Editing a minibinder against ribonuclease HII

The surface this binder covers on ribonuclease HII is made of several helices and a strand, with a nonpolar patch bordered by charged and polar side chains. The enzyme, here from the Bacteroidota/Chlorobiota group, cleaves RNA in RNA–DNA hybrids. The 86-residue binder lays two strands across the patch, while its helices and loops reach the border.

Target sequence: MKTATTTLEESFWSSGHLVAGVDEVGRGALAGPVVACAVVLNPERIPSKVADSKSLSADQRQQLADQIFTDSLAVFVAQRDNVHIDRVNILEATFDAMFEAIRGLRQRPDHLLIDGNRFRQHPIPSTTVVRGDASSVSIAAASIVAKVVRDTWMRQEAELMWPKYGFARHVGYGTVAHRNAILTHGPCEIHRRTFLKNILP

Starting binder: MSEEEREREKKEVRKELRKKAKEAVKEEGLKGLHVQVFAGPDEDEDGKFENIAIAVLFPDDTSEEQKEKIYEKFEELIEEFLEEEN

The predicted pose of the binder on its target:
């Protein structure tokens, strides 16, 4: 069973250092923003369910996000919209969102644990962690918050404004239903036009 | 208080604060912002909330000055809410 642990954080915490976990959600979606979150956990108040967040229901994930936001030393969420993504590309937009999320932290971390295999050079020392949401509780917490924030926006605001596409169900990802809606109605204002090459002529 | 009753109370708190936060955002000239409220899972012996957080997804072209003004208003709303409810 793959669950996130505190192993990567322990040497920093035992030295009195602050560590931020950073992750993003929405990188593969056809519509909507990419959302990044940075979290500085309180080592004394780590929610137990952070380690296995992928098995949670939407209501359970919301409860966990509530706990992360209120018990952590610092949490910040940032985004880049589809227009920005199309202008620069998804990788650079993700880094832009991550940089803003880190900058917004009210407590400056001494080290960054970044989900993935690459990151842009940052003044704060960083370590990339492949599948970091399954290894680091800090990255897992960031992943949970980013997902709750992005999915809620897609299910509520995007569904309300653009009801023809099924955003309440797929949250912008390229399901068969989403692709068919794009073919039928054309893309809407939040679609990532550069992602639609294989769908639209 | 039961788990179900507590979750219902959190939903009402989120709804009330989200409404106030959206009004504050509008007063600063930003429209259409998505605001989300997070209510702490713990309460003291009196059933009062111990912590509230407000998050917002800003449009890409929002200035740092606008962001700071919004965050200041959110902090005021949270303090007022916790003082009234507590």
């Amino acid at each position: 069973m793959k669950t996130a642990t505190t192993t990567l954080e322990e040497s920093f915490w035992s030295s009195g250092h602050l560590v931020a976990g950073v992750d993003e959600v929405g990188r593969g979606a056809l519509a909507g923003p990419v959302v990044a979150c940075a979290v500085v956990l309180n080592p004394e108040r780590i929610p137990s369910k952070v380690a296995d967040s992928k098995s949670l229901s939407a209501d359970q994930r919301q409860q966990l996000a509530d706990q992360i936001f209120t018990d952590s030393l610092a949490v910040f969420v940032a985004q880049r919209d589809n227009v920005h993504i199309d202008r620069v590309n998804i990788l650079e937009a993700t880094f832009d969102a991550m940089f803003e999320a880190i900058r917004g932290l009210r407590q400056r971390p001494d080290h960054l644990l970044i989900d993935g295999n690459r990151f842009r050079q940052h003044p704060i020392p960083s370590t990339t962690v492949v599948r970091g949401d399954a290894s680091s509780v800090s990255i897992a917490a960031a992943s949970i918050v980013a997902k709750v924030v992005r999915d809620t926006w897609m299910r509520q605001e995007a569904e309300l404004m653009w009801p023809k596409y099924g955003f309440a169900r797929h949250v912008g990802y390229g399901t068969v239903a989403h692709r068919n809606a794009i073919l039928t109605h054309g893309p809407c204002e939040i679609h990532r036009r550069t992602f639609l090459k294989n769908i639209l002529p | 208080m039961s788990e179900e009753e507590r979750e219902r109370e959190k939903k009402e708190v989120r709804k009330e604060l989200r409404k106030k936060a959206k009004e504050a955002v509008k007063e600063e000239g930003l429209k259409g912002l998505h605001v989300q409220v997070f209510a702490g899972p713990d309460e003291d012996e009196d059933g009062k909330f111990e912590n509230i957080a407000i998050a917002v997804l800003f449009p890409d072209d929002t200035s740092e000055e606008q962001k700071e003004k919004i965050y200041e208003k959110f902090e005021e709303l949270i303090e007022e809410f916790l003082e009234e409810e507590n």

Every structure and binding effect here is a prediction, and nothing has been measured. Each step edits the reference, meaning the best design so far, and is compared with it. Residues belong to the binder unless marked as the target's.

1. Q36L+A55S is predicted to weaken binding greatly. On the first strand, Q36 hydrogen-bonds to the backbone of target V149; on the second, A55 rests against target F69. Leucine cannot make that bond, and serine puts a hydroxyl beside an aromatic ring. Either could hurt, but the variant has no reliable pose to inspect.

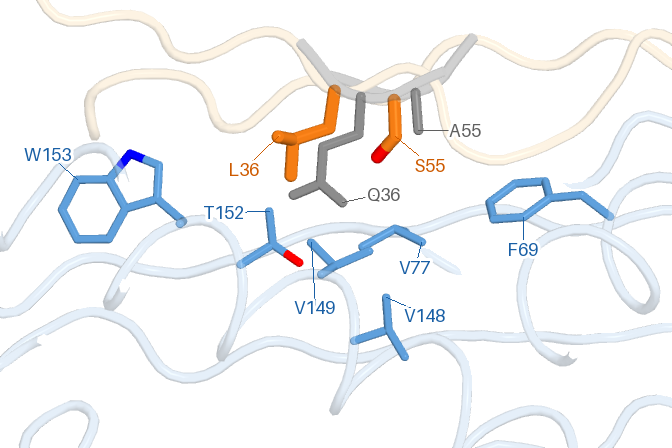
Q36L+A55S near target F69, V149 and T152, with old side chains gray, new ones orange and target residues blue. The close-ups each come from a single predicted structure, whose polar contacts are dashed; the text follows the consensus of the predictions, so the two can differ.

2. L57I+E75P weakens predicted binding. L57, on the second strand, lies against target Q79 and V149, and E75, on the second helix, forms a salt bridge with target R106. Proline removes that charge and may distort the helix, while isoleucine changes the packing shape. The new placement is too uncertain to tell which matters.

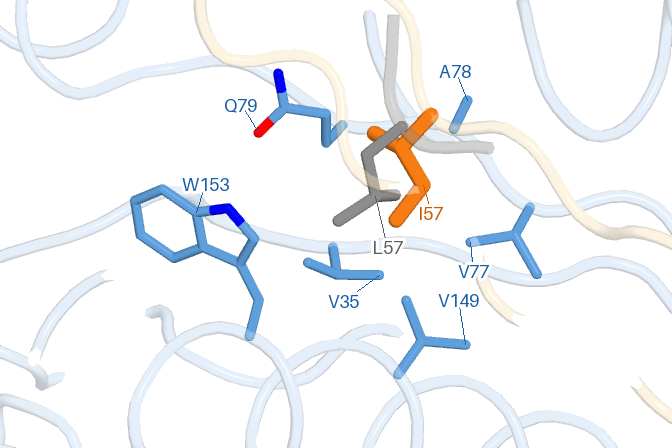
L57I beside target V35, Q79, V149 and W153.

3. With Q36L+A39H, binding is predicted to weaken sharply, and no dependable complex emerges. Glutamine's hydrogen-bonding group is removed again, and a bulky ring replaces first-strand A39, which only grazes target D66 and T70. Q36L now appears in two large losses, though never alone.

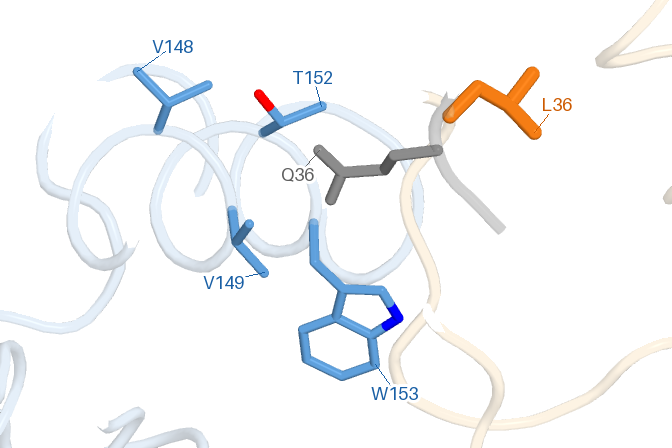
Q36L among target V148, V149, T152 and W153.

4. F58Y is predicted to strengthen binding and becomes the reference. This loop residue keeps its backbone hydrogen bond to target Q79 and now touches target F76. On the second helix, Y71 shifts from target F76 to target R106, with which E68 gains a salt bridge. The benefit may come from this rearrangement, since the added hydroxyl shows no bond to the target.

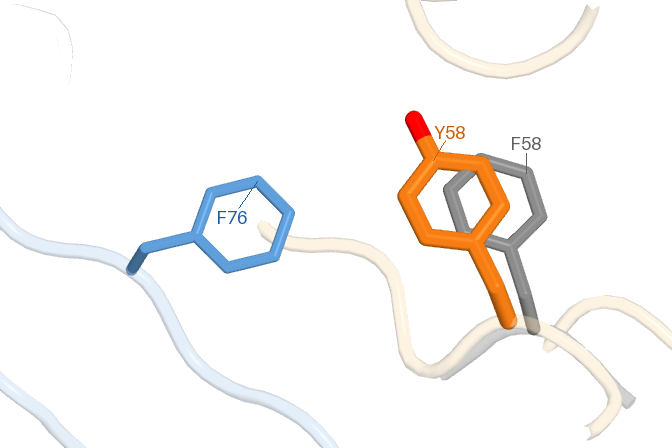
F58Y next to target F76.

5. D60S weakens modelled binding. Loop residue D60 touches target R80 and bonds to the backbone of target D81, close to that residue's negative charge. Serine removes the apparent repulsion and adds a hydrogen bond, so local contacts do not explain the loss. Packing lost elsewhere, including Y58 against target F76, may contribute.

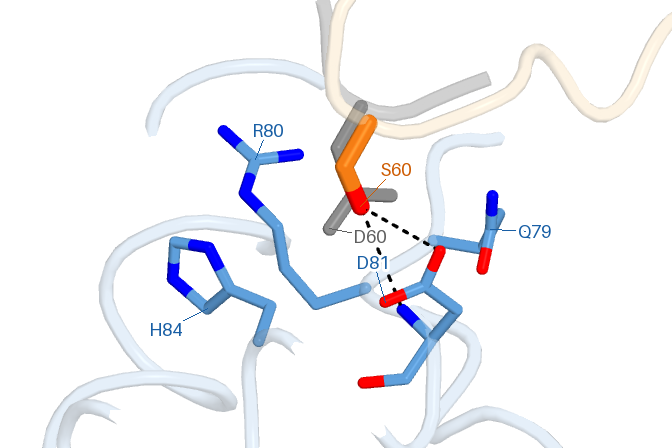
D60S with target Q79, R80, D81 and H84.

6. H34F+A39P is predicted to strengthen binding greatly, and both edits carry forward. On the first strand, F34 keeps histidine's contacts with target W153 and E157 and adds target T152, while L57 also reaches target W153. P39 gives up a backbone hydrogen bond to target D66. Better nonpolar packing or a stiffer backbone could explain the gain, but the edits are not separated.

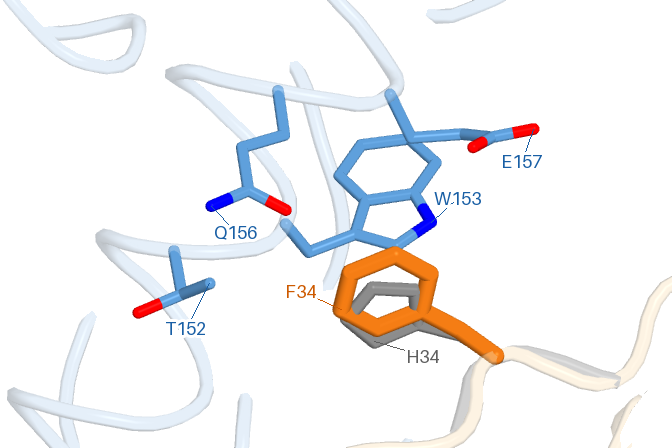
H34F beside target T152, W153, Q156 and E157.

7. K10V+A53H strengthens predicted binding, giving a new reference. V10, on the first helix, loses lysine's salt bridge to target D66. H53, on the second strand, meets target F69 as alanine does, but with a larger surface. Loop residues P41 and D42 gain, respectively, packing against target D66 and a hydrogen bond to target Q67. Neither edit can be credited alone.

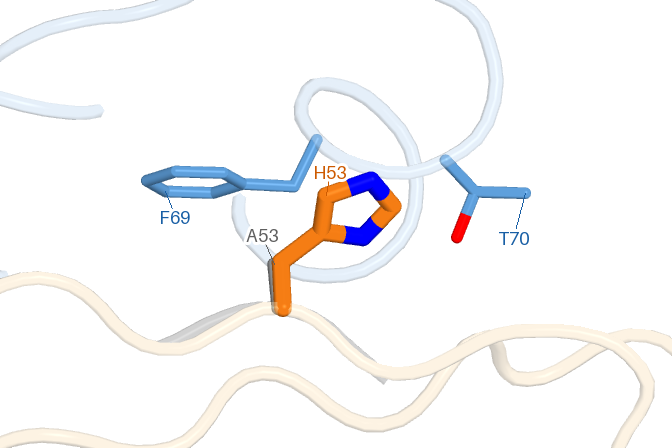
A53H near target F69 and T70.

8. Y58F+D60S is expected to weaken binding. Position 58 keeps its backbone bond to target Q79, and serine bonds to target D81. Farther away, D42 and N51 lose their hydrogen bonds to target Q67 and T70. The direction agrees with steps 4 and 5.

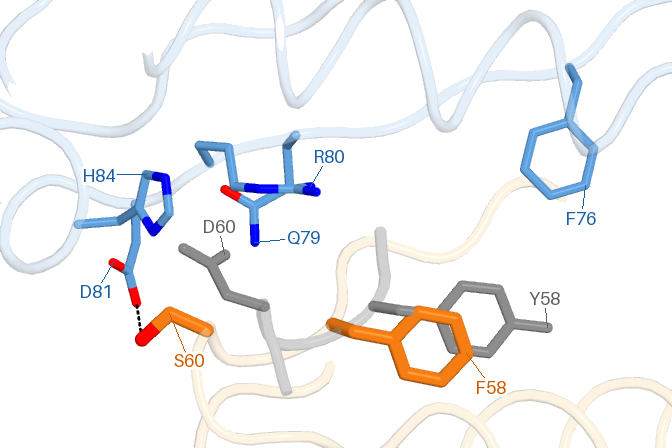
Y58F+D60S around target F76, Q79, R80 and D81.

9. For E7Q, the prediction is weaker binding. On the first helix, glutamine still touches target Q63 but loses glutamate's hydrogen bond to it, and the D42 and N51 bonds also disappear. A carboxylate may be the better acceptor for this target amide.

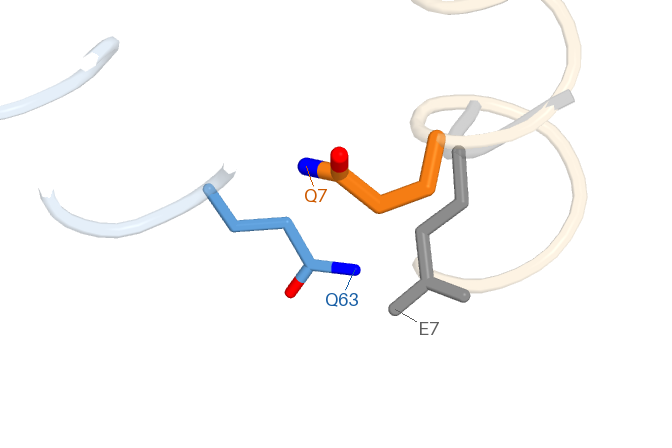
E7Q beside target Q63.

10. F38L+V56A is predicted to weaken binding severely, leaving no trustworthy pose. First-strand F38 lies across target A65, D66 and F69, whereas second-strand V56 only brushes target V77. Losing the aromatic ring is a plausible cause, although alanine could also destabilize its strand.

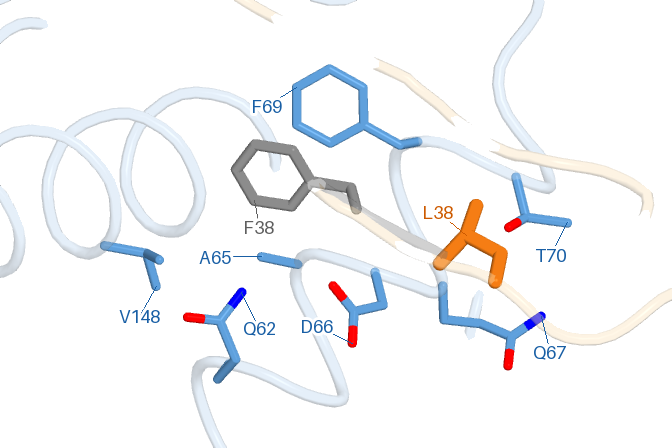
F38L, with the variant laid onto the earlier pose, near target A65, D66 and F69.

11. P59Q+D60K brings a large predicted weakening. Loop position 59 has little contact with target Q79 either way. K60 loses the hydrogen bond to the backbone of target D81 and brings a positive charge near target R87, suggesting that this edge suits lysine poorly.

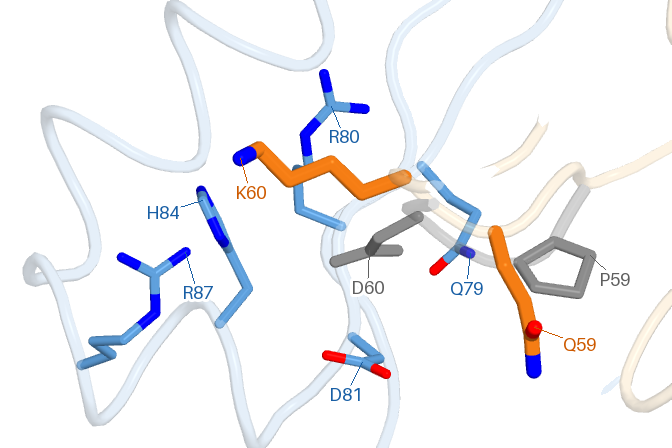
P59Q+D60K with target Q79, R80, D81, H84 and R87.

12. V56E+E68L markedly weakens computed binding. Leucine removes the E68 salt bridge to target R106 and finds no stable contact in return. E56 only skims target Q79, so it adds charge to the strand without an evident partner. Both may contribute.

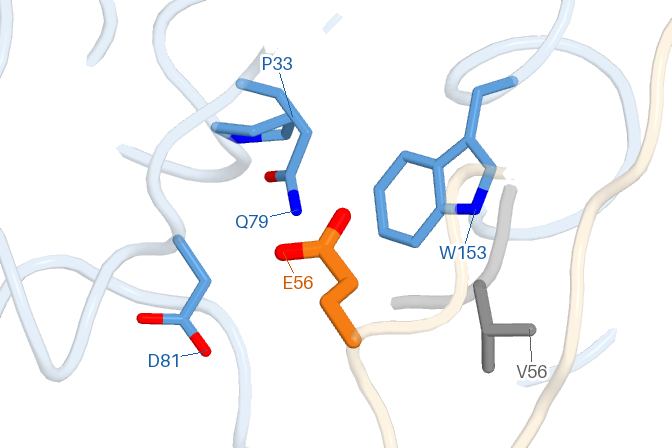
V56E, with the old binder laid onto the new pose, near target Q79, D81 and W153.

13. Q36M+D60N is predicted to weaken binding. Methionine preserves the packing against target V149 and T152 but loses the bond to the target backbone. Asparagine bonds to the backbone of target Q79 and D81 but carries no charge. Similar size seems insufficient at one or both positions.

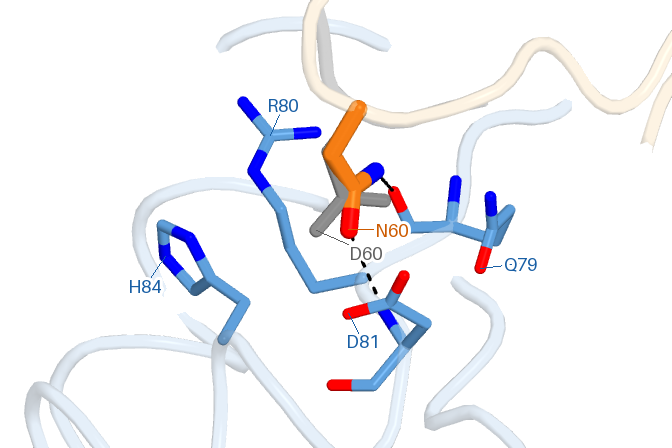
D60N among target Q79, R80, D81 and H84.

14. With F34Y+N51E, predicted binding weakens substantially. Tyrosine gains a hydrogen bond to target Q156 but loses contact with target T152. In the loop before the second strand, E51 loses asparagine's bond to target T70. The new bond apparently does not make up for these losses.

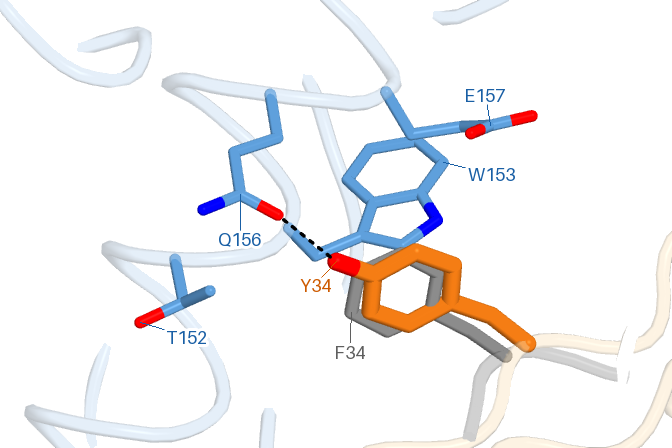
F34Y near target T152, W153, Q156 and E157.

15. D60S, now made alone on the current reference, is predicted to weaken binding greatly. Serine bonds to target D81 and touches target H84, yet P41 loses its contact with target D66, and D42 its bond to target Q67. As in step 5, attractive local contacts are a poor guide to the whole interface.

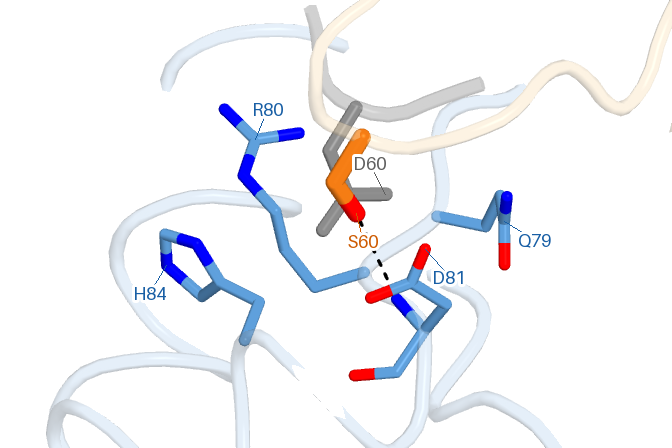
D60S beside target Q79, R80, D81 and H84.

16. F34Q+N51S weakens modelled binding by a wide margin. Of phenylalanine's partners, glutamine keeps only target W153, and serine has no lasting hold on target T70. The same two positions change as in step 14, so their shares remain unresolved.

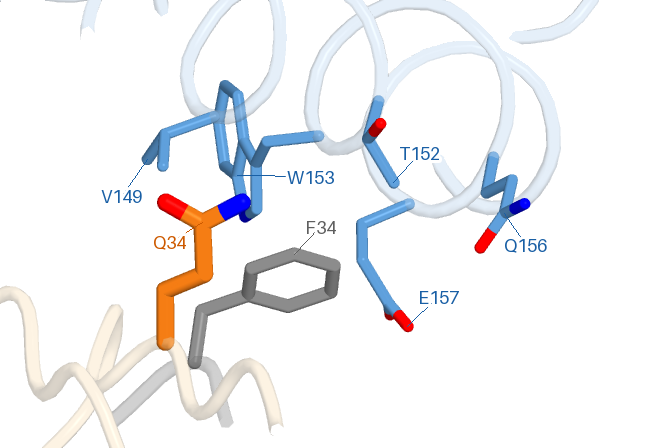
F34Q with target T152, W153 and E157.

17. R14H+Y58E is predicted to weaken binding heavily. First-helix R14 rests against target Q62 and forms a salt bridge with target D66, which the shorter, mostly neutral histidine is unlikely to keep. Glutamate replaces the aromatic ring at 58 with a charge. Without a reliable pose, both explanations remain tentative.

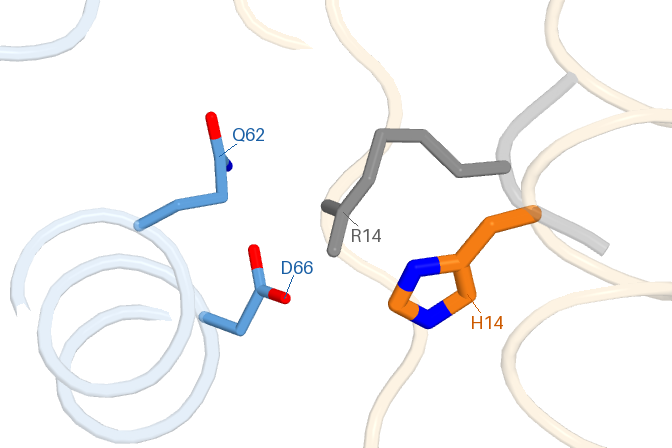
R14H near target Q62 and D66.

The best design is the reference from step 7, carrying K10V+H34F+A39P+A53H+F58Y. It is predicted to bind far more strongly than the start, with a confidently modelled interface.

Final binder: MSEEEREREVKEVRKELRKKAKEAVKEEGLKGLFVQVFPGPDEDEDGKFENIHIAVLYPDDTSEEQKEKIYEKFEELIEEFLEEEN

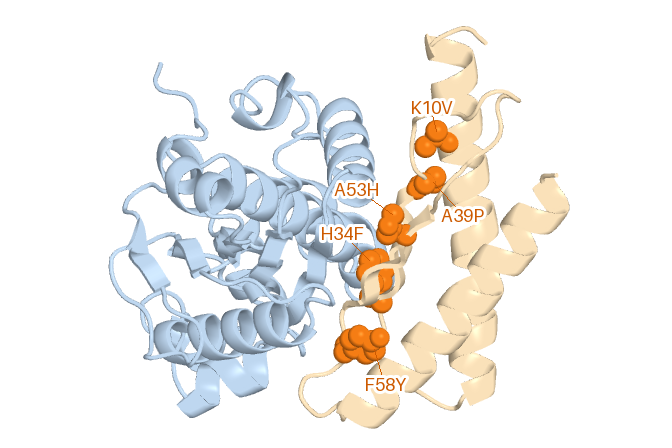
The final complex, with the target pale blue, the binder pale orange and side chains that differ from the start as orange spheres.

For this target, the predictions favor a largely nonpolar strand face: F34 and L57 around target W153, and F38, H53 and A55 around target F69. Within that face, Q36 supplies an amide for the backbone of target V149. At the border, they favor R14 opposite target D66, N51 bonding to target T70, and E64, K67 and E68 pairing with target R103, E100 and R106. These assignments rest on paired edits or on contacts alone.

Single edits give firmer support for glutamate over glutamine at 7, tyrosine over phenylalanine at 58, and aspartate over serine at 60. The predictions favor keeping D60 despite the acid next to it on the target. They disfavor variants that shrink the aromatic contacts or make position 34 more polar, remove the Q36 or N51 hydrogen bonds, or put proline in the second helix.